# Antibody replacements at the surface of a DUF1797 protein

The target was a DUF1797 family protein from Bacillaceae, possibly a single domain of it.

Target sequence: MNQQEVKNILMNLQNKQYIESDITHTFSENNTAVFSVKYLKNDQTFEVIQIETNSLQRFDNVDSAVHCINNLIAK

Starting antibody Fv, heavy and light chains: VH: QVQLQQSGAELVRPGTSVKMSCKAAGYTFTFYYMGWIKQRPGHGLEWIGDINPRTGKTNYNEKFKVKATLTADTSSVTAYMQLSSLTSEDSAIYYCTRVLALLNIYWGQGTLVTVSA VL: DIVMTQSPSSLAMSVGQKVTLSCKSSQSLQSSYPSDNNLAWYQQKPGQSPKMLVYFASTRASGVPDRFIGSGSGTDFTLTISSVQAEDLADYFCQQFLQRPPTFGAGTKLELK

Predicted starting complex, target first:
Amino acid sequence: MNQQEVKNILMNLQNKQYIESDITHTFSENNTAVFSVKYLKNDQTFEVIQIETNSLQRFDNVDSAVHCINNLIAK
Amino acid sequence: QVQLQQSGAELVRPGTSVKMSCKAAGYTFTFYYMGWIKQRPGHGLEWIGDINPRTGKTNYNEKFKVKATLTADTSSVTAYMQLSSLTSEDSAIYYCTRVLALLNIYWGQGTLVTVSA
Amino acid sequence: DIVMTQSPSSLAMSVGQKVTLSCKSSQSLQSSYPSDNNLAWYQQKPGQSPKMLVYFASTRASGVPDRFIGSGSGTDFTLTISSVQAEDLADYFCQQFLQRPPTFGAGTKLELK
């Protein structure tokens, strides 16, 4: 998955019309979920979750979240 | 709805072992670590350790590394903790928690262990 | 291990009063990427399991009333209850989640007078 595809996914989460609930997108490798991202509309924050390590990072802008995800994919 | 259902209270003798369970429901069991926390009156909350249910990999608090053994069974969607060589210091309420980034977001109802001679 | 120190150990208040609970850590809980304070607050009512109120020092967990306000940074943190309600009678614990082992404060007991 390339950087522009990741950015399009995250911008879609940010711009969804589901006002009352947060939407999570899960990224898979070889049909196994590896990380997920959620946009918290009320906090204007992306939460990036690495499933293998059970870690959480949050970002207040799309470009920082994309950078984090691209580093995870490149690994 | 996330639910963590723990096994019932245990009354046990010193020097024995006990194994308690935590059955998970309402979420993908393999996506989150399961944590275990000890609570004694007057001693607050102590983290025992956590387990990755997908891989079985464990992380223990050094204080509990010999005392506690964490396991998980994905087929029954259940995590387990065994406490060995029980003493009166092990009398406590033990919680399982669904963990993200060392945050304990969801808690089981607790299992009371009483070690009595 | 990071030591978490809470004060006061207990506090009695009337409904409607403002309550401020203190939590101090033996080292900074601020991470560098992204820069966040890795501090959570939990409420435990009598006979119940703990419930997370706040994480990252100031972010309220889903469903937590607006009267619960977390603040602070570095080593000094507070939980403020802007107008105490009867259902807020509980023990309150802070927890660092910067590193293993995650560690908890000894708690503050809030009682109604």

The site centred on target residues I49 to R58, where the helical stretch I51 to T53 led into a strand. Numbering runs sequentially along each chain, without an antibody numbering scheme. All structures and effects described here were computed, not measured.

## CDR-H3 and CDR-L2

The first candidate, heavy L100P, scored far below the starting design. This CDR-H3 leucine had rested against target I49, N54 and L56, between neighbours whose backbones hydrogen-bonded to N54. With proline, no reliable pose emerged, probably because its ring removed hydrophobic reach and constrained the loop.

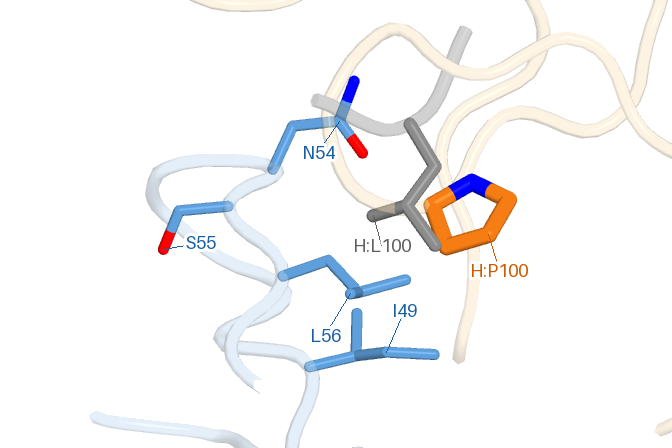
Heavy L100P beside target I49, N54, S55 and L56, with the old side chain gray, the new one orange and target residues blue. Here and below, any dashes link polar atoms that lie close in one sampled model; the text goes by what most predictions agree on, which may be fewer bonds.

Heavy V99H with light F56E was also predicted to bind far worse. Heavy V99 had made a backbone hydrogen bond to target N54, while light F56 in CDR-L2 covered target L56 and R58. Histidine may have crowded CDR-H3, or glutamate may have suited the leucine poorly, but the uncertain pose could not distinguish these possibilities.

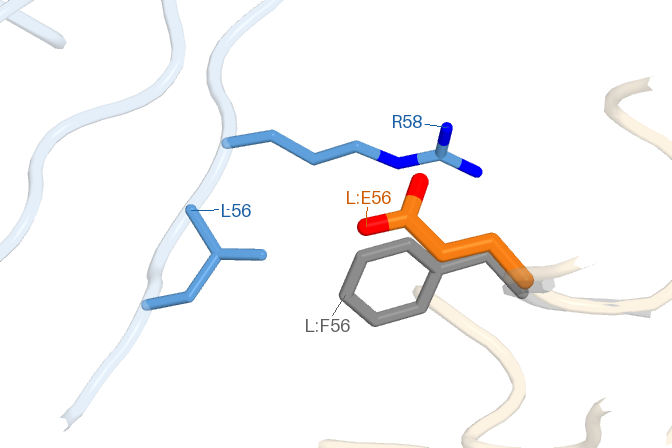
Light F56E near target L56 and R58, with the variant overlaid on the earlier pose.

Light T59S, in CDR-L2, left predicted affinity about level. Serine kept the hydrogen bond to target R58, suggesting that threonine's methyl group contributed little. The starting design remained the current lead.

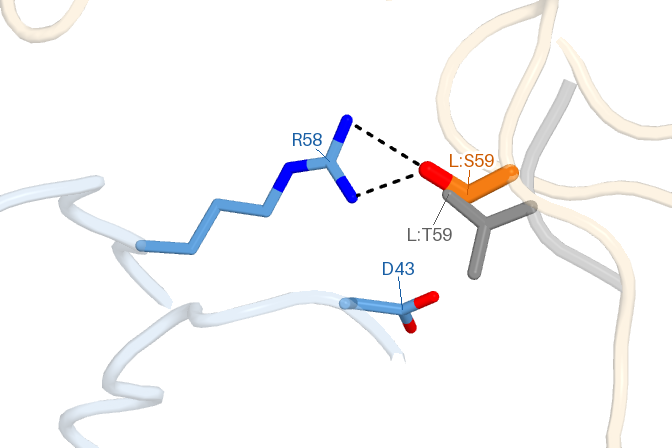
Light T59S near target D43 and R58.

## CDR-H1 and the light-chain contacts

Predicted affinity fell with heavy Y33N plus light Y33N. The heavy tyrosine, in CDR-H1, had lain against target T53 and N54 and hydrogen-bonded to the E52 backbone. The light one, in CDR-L1, only grazed target Q57 and S64. The new complex could not be placed reliably, and losing the more engaged heavy ring seemed the likelier cause.

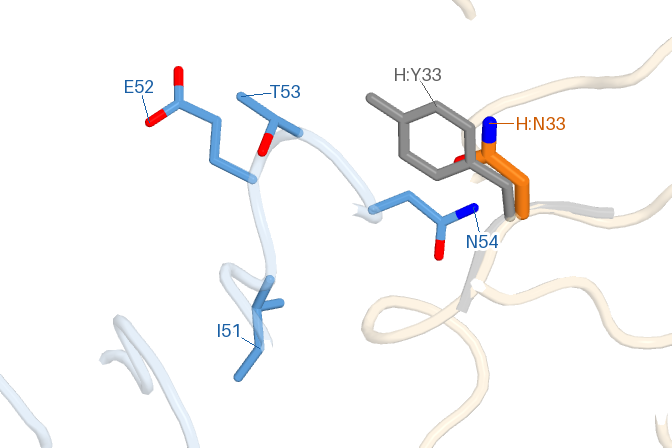
Heavy Y33N beside target I51, E52, T53 and N54.

The next candidate combined heavy Y33N and light Y33N with heavy T55D and light Q99T, and it too scored below the current lead. The added positions, in CDR-H2 and CDR-L3 respectively, had no lasting target contacts, and changing them did not restore a dependable pose.

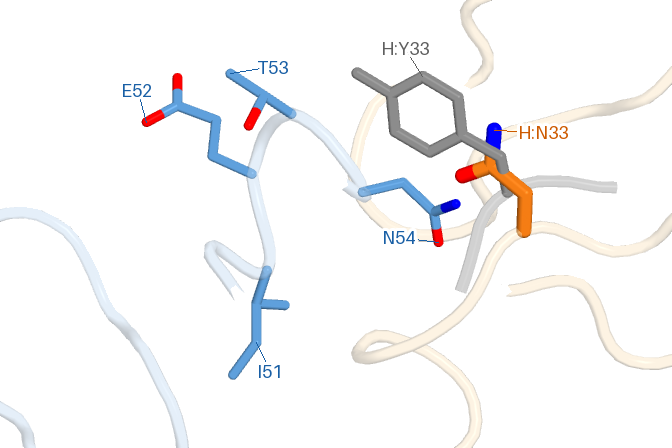
Heavy Y33N in this combination, with target I51 through N54.

Heavy Y33F, heavy A101N, light Y55R and light T59S together made a better predicted binder, which became the current lead. Heavy F33 kept the ring against target T53 and N54, although both it and heavy N52 lacked the earlier hydrogen bonds to the target E52 backbone. In CDR-H3, heavy N101 retained alanine's backbone pairing with target N54 and added a hydrogen bond to the L56 backbone.

In the framework, light R55 exchanged a hydrogen bond to target E47 for salt bridges with D43 and E47, a natural match of charges. Light S59 still bonded to target R58. The asparagine and arginine were plausible contributors, but neither was tested alone.

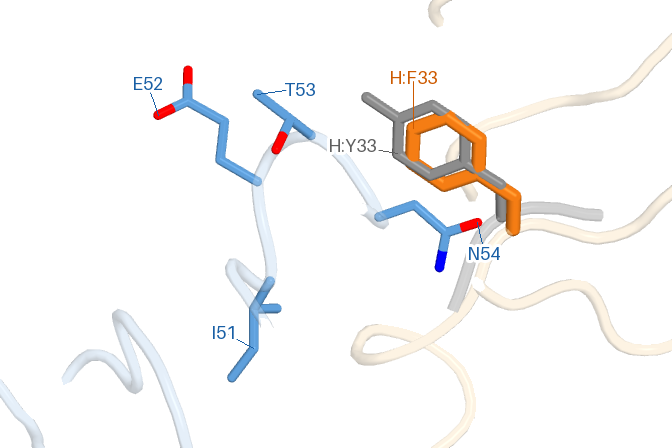
Heavy Y33F alongside target I51, E52, T53 and N54.

Heavy F33S was expected to hurt badly. The ring that had covered target T53 and N54 was gone, and no trustworthy pose remained. As a lone replacement, this was good evidence that serine was too small or too polar here.

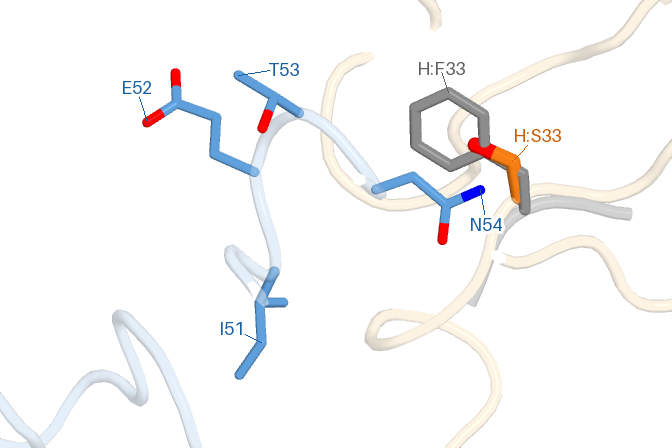
Heavy F33S facing target I51 through N54.

Light F56Y scored about the same as the current lead and was not kept. Tyrosine covered target L56 and R58 as phenylalanine had, so the shared ring appeared to matter more than the hydroxyl.

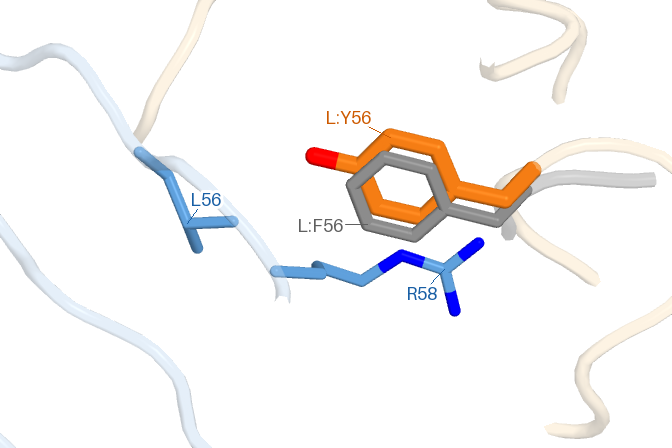
Light F56Y beside target L56 and R58.

## The rim and the aromatic contacts

Predicted affinity rose with heavy I105E, which was carried forward. Neither residue at this CDR-H3 position touched the target consistently. Elsewhere, heavy N52 regained its hydrogen bond to the target E52 backbone, and light Y33 eased away from target F59. An indirect effect on loop shape was possible, but the contacts offered no clear explanation.

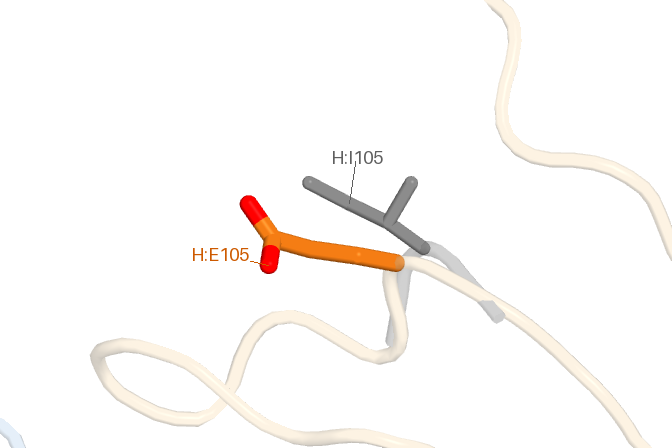
Heavy I105E, with no target residue close enough to draw.

Heavy F31Q with light P34V was predicted to bind about equally well, leaving the current lead in place. In CDR-H1, glutamine kept contact with target I51 but lost A33. In CDR-L1, valine gave up proline's contacts with target Q57 and F59 and only brushed R58, while light S59 lost its bond to R58. These outer contacts appeared fairly forgiving.

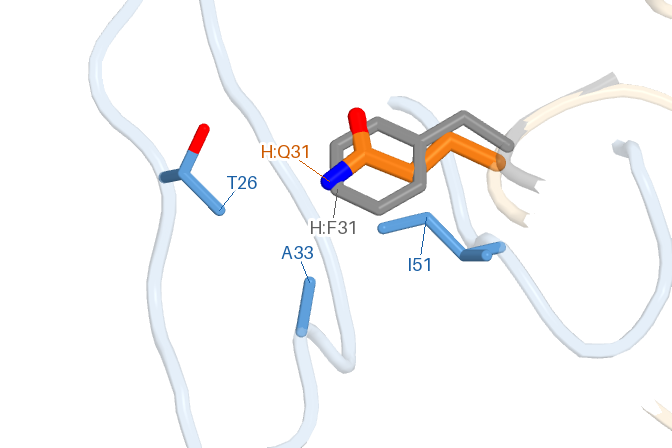
Heavy F31Q near target T26, A33 and I51.

Heavy R54K with light F56S gave a much poorer predicted binder. Heavy R54, in CDR-H2, had formed a salt bridge with target E52, and light F56 had covered target L56 and R58. The pose became uncertain. Since lysine preserved the charge, losing the ring was the stronger suspect, though unproven.

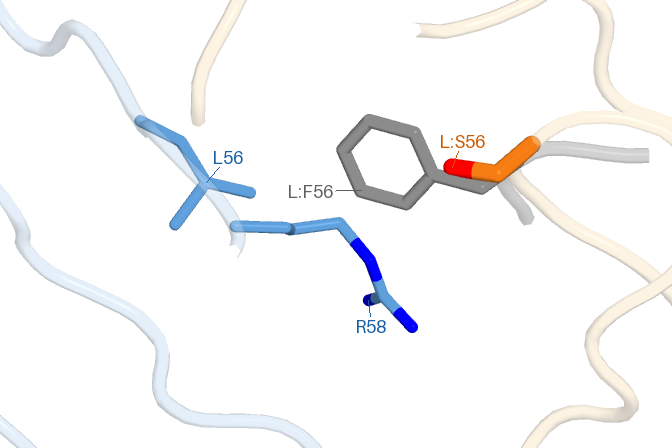
Light F56S next to target L56 and R58.

A candidate carrying heavy T30F, F33I and T55R plus light D36Y scored far below the current lead. Heavy T30 and T55 had only skimmed target I51 and E52, respectively. The other replacements removed the ring over target T53 and N54 and the CDR-L1 salt bridge to target R58. Either loss, or the added bulk, could have explained why no clear pose formed.

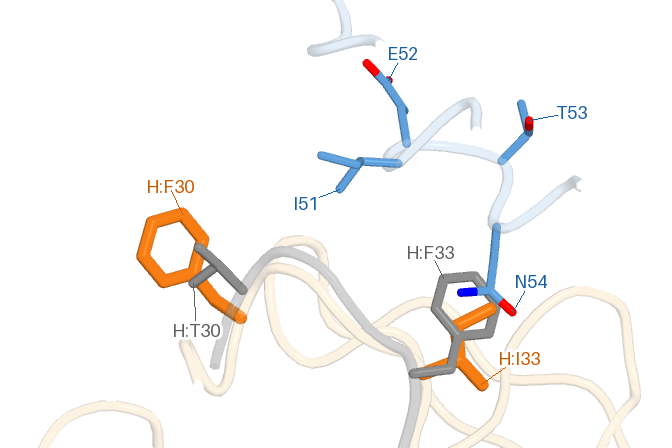
Heavy F33I and T30F near target I51 through N54.

## CDR-L1 and CDR-H1

Light Y33S made little difference to predicted affinity and was not adopted. The tyrosine's faint contacts with target Q57, F59, H67 and C68 disappeared, as did those of light P34 with Q57 and F59. This edge seemed to contribute little.

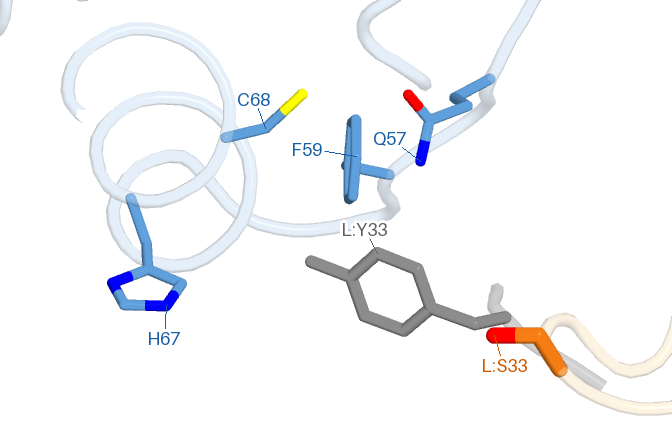
Light Y33S with target Q57, F59, H67 and C68.

Predicted affinity fell sharply with heavy F33Y plus light D36L, and the pose was unresolved. Tyrosine had already fitted against target T53 and N54 in the starting design. Suspicion therefore leaned toward leucine, which could not replace aspartate's salt bridge to target R58, although the tyrosine now had different neighbours.

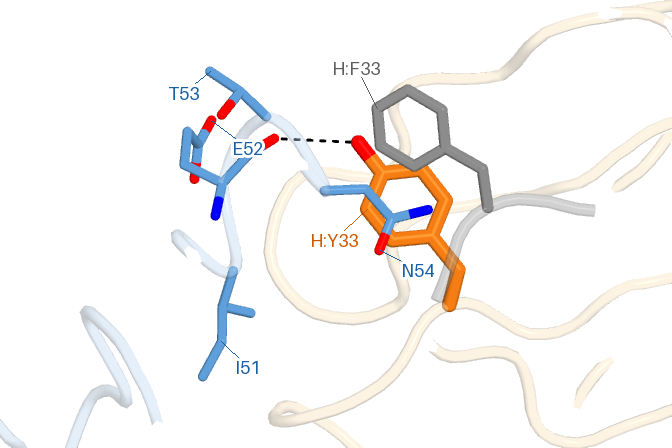
Heavy F33Y near target I51, E52, T53 and N54.

Heavy F33H with light Y33E, D36G and R55L was expected to hurt severely. It put a smaller, more polar ring over target T53 and N54, placed an acid at the light-chain edge, and removed the partners of target R58 and E47. With no credible pose, the damage could not be assigned to one replacement.

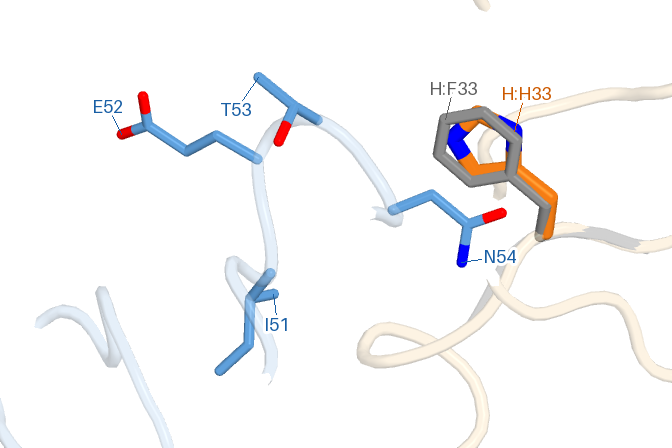
Heavy F33H beside target I51 through N54.

Heavy T30D with light Y33S scored above the current lead, and both were kept. Aspartate, like threonine, only grazed target I51, and serine made no lasting contact. Heavy R54 gained a hydrogen bond to the target A33 backbone, while light P34 left target Q57 and F59 and light S59 lost its bond to R58. Light Y33S alone had been neutral, which pointed to heavy T30D or the combination, perhaps through repositioning of heavy R54.

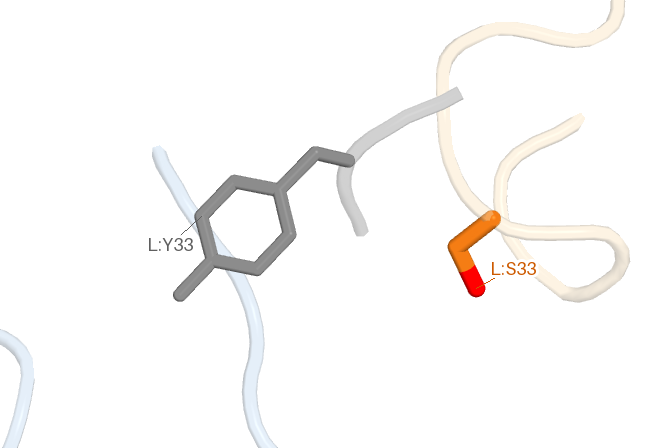
Light Y33S, with the old binder overlaid on the new pose and no target residue near enough to draw.

## The whole interface

The best design carried heavy T30D, Y33F, A101N and I105E with light Y33S, Y55R and T59S. It was predicted to bind far better than the start, with moderate confidence in its interface.

Final sequences: VH: QVQLQQSGAELVRPGTSVKMSCKAAGYTFDFYFMGWIKQRPGHGLEWIGDINPRTGKTNYNEKFKVKATLTADTSSVTAYMQLSSLTSEDSAIYYCTRVLNLLNEYWGQGTLVTVSA VL: DIVMTQSPSSLAMSVGQKVTLSCKSSQSLQSSSPSDNNLAWYQQKPGQSPKMLVRFASSRASGVPDRFIGSGSGTDFTLTISSVQAEDLADYFCQQFLQRPPTFGAGTKLELK

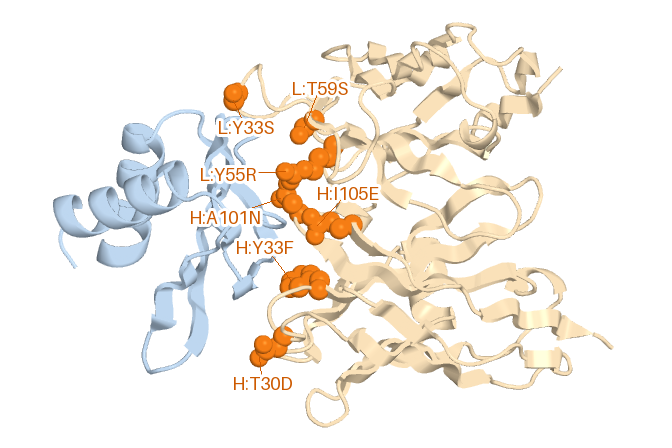
The final complex, with the target pale blue, the binder pale orange and side chains that differ from the start as orange spheres.

The predictions favored a CDR-H3 that paired with the target strand, with heavy V99 and N101 hydrogen-bonding to target N54, N101 also bonding to the L56 backbone, and heavy L100 lying against I49 and L56. Aromatic rings suited either side: phenylalanine at heavy 33 over target T53 and N54, and phenylalanine or tyrosine at light 56 over target L56 and R58.

Around that centre, the favored designs matched charges, with light D36 facing target R58 and light R55 facing target E47. Heavy 31 and light 33, 34 and 59 tolerated the changes tried, while acids at heavy 30 and 105 accompanied gains without strong contacts of their own.

The clearest replacements to avoid were proline at heavy 100 and serine at heavy 33. Removing the ring at light 56 or the acid at light 36 also looked unfavorable, though that evidence came only from combined replacements.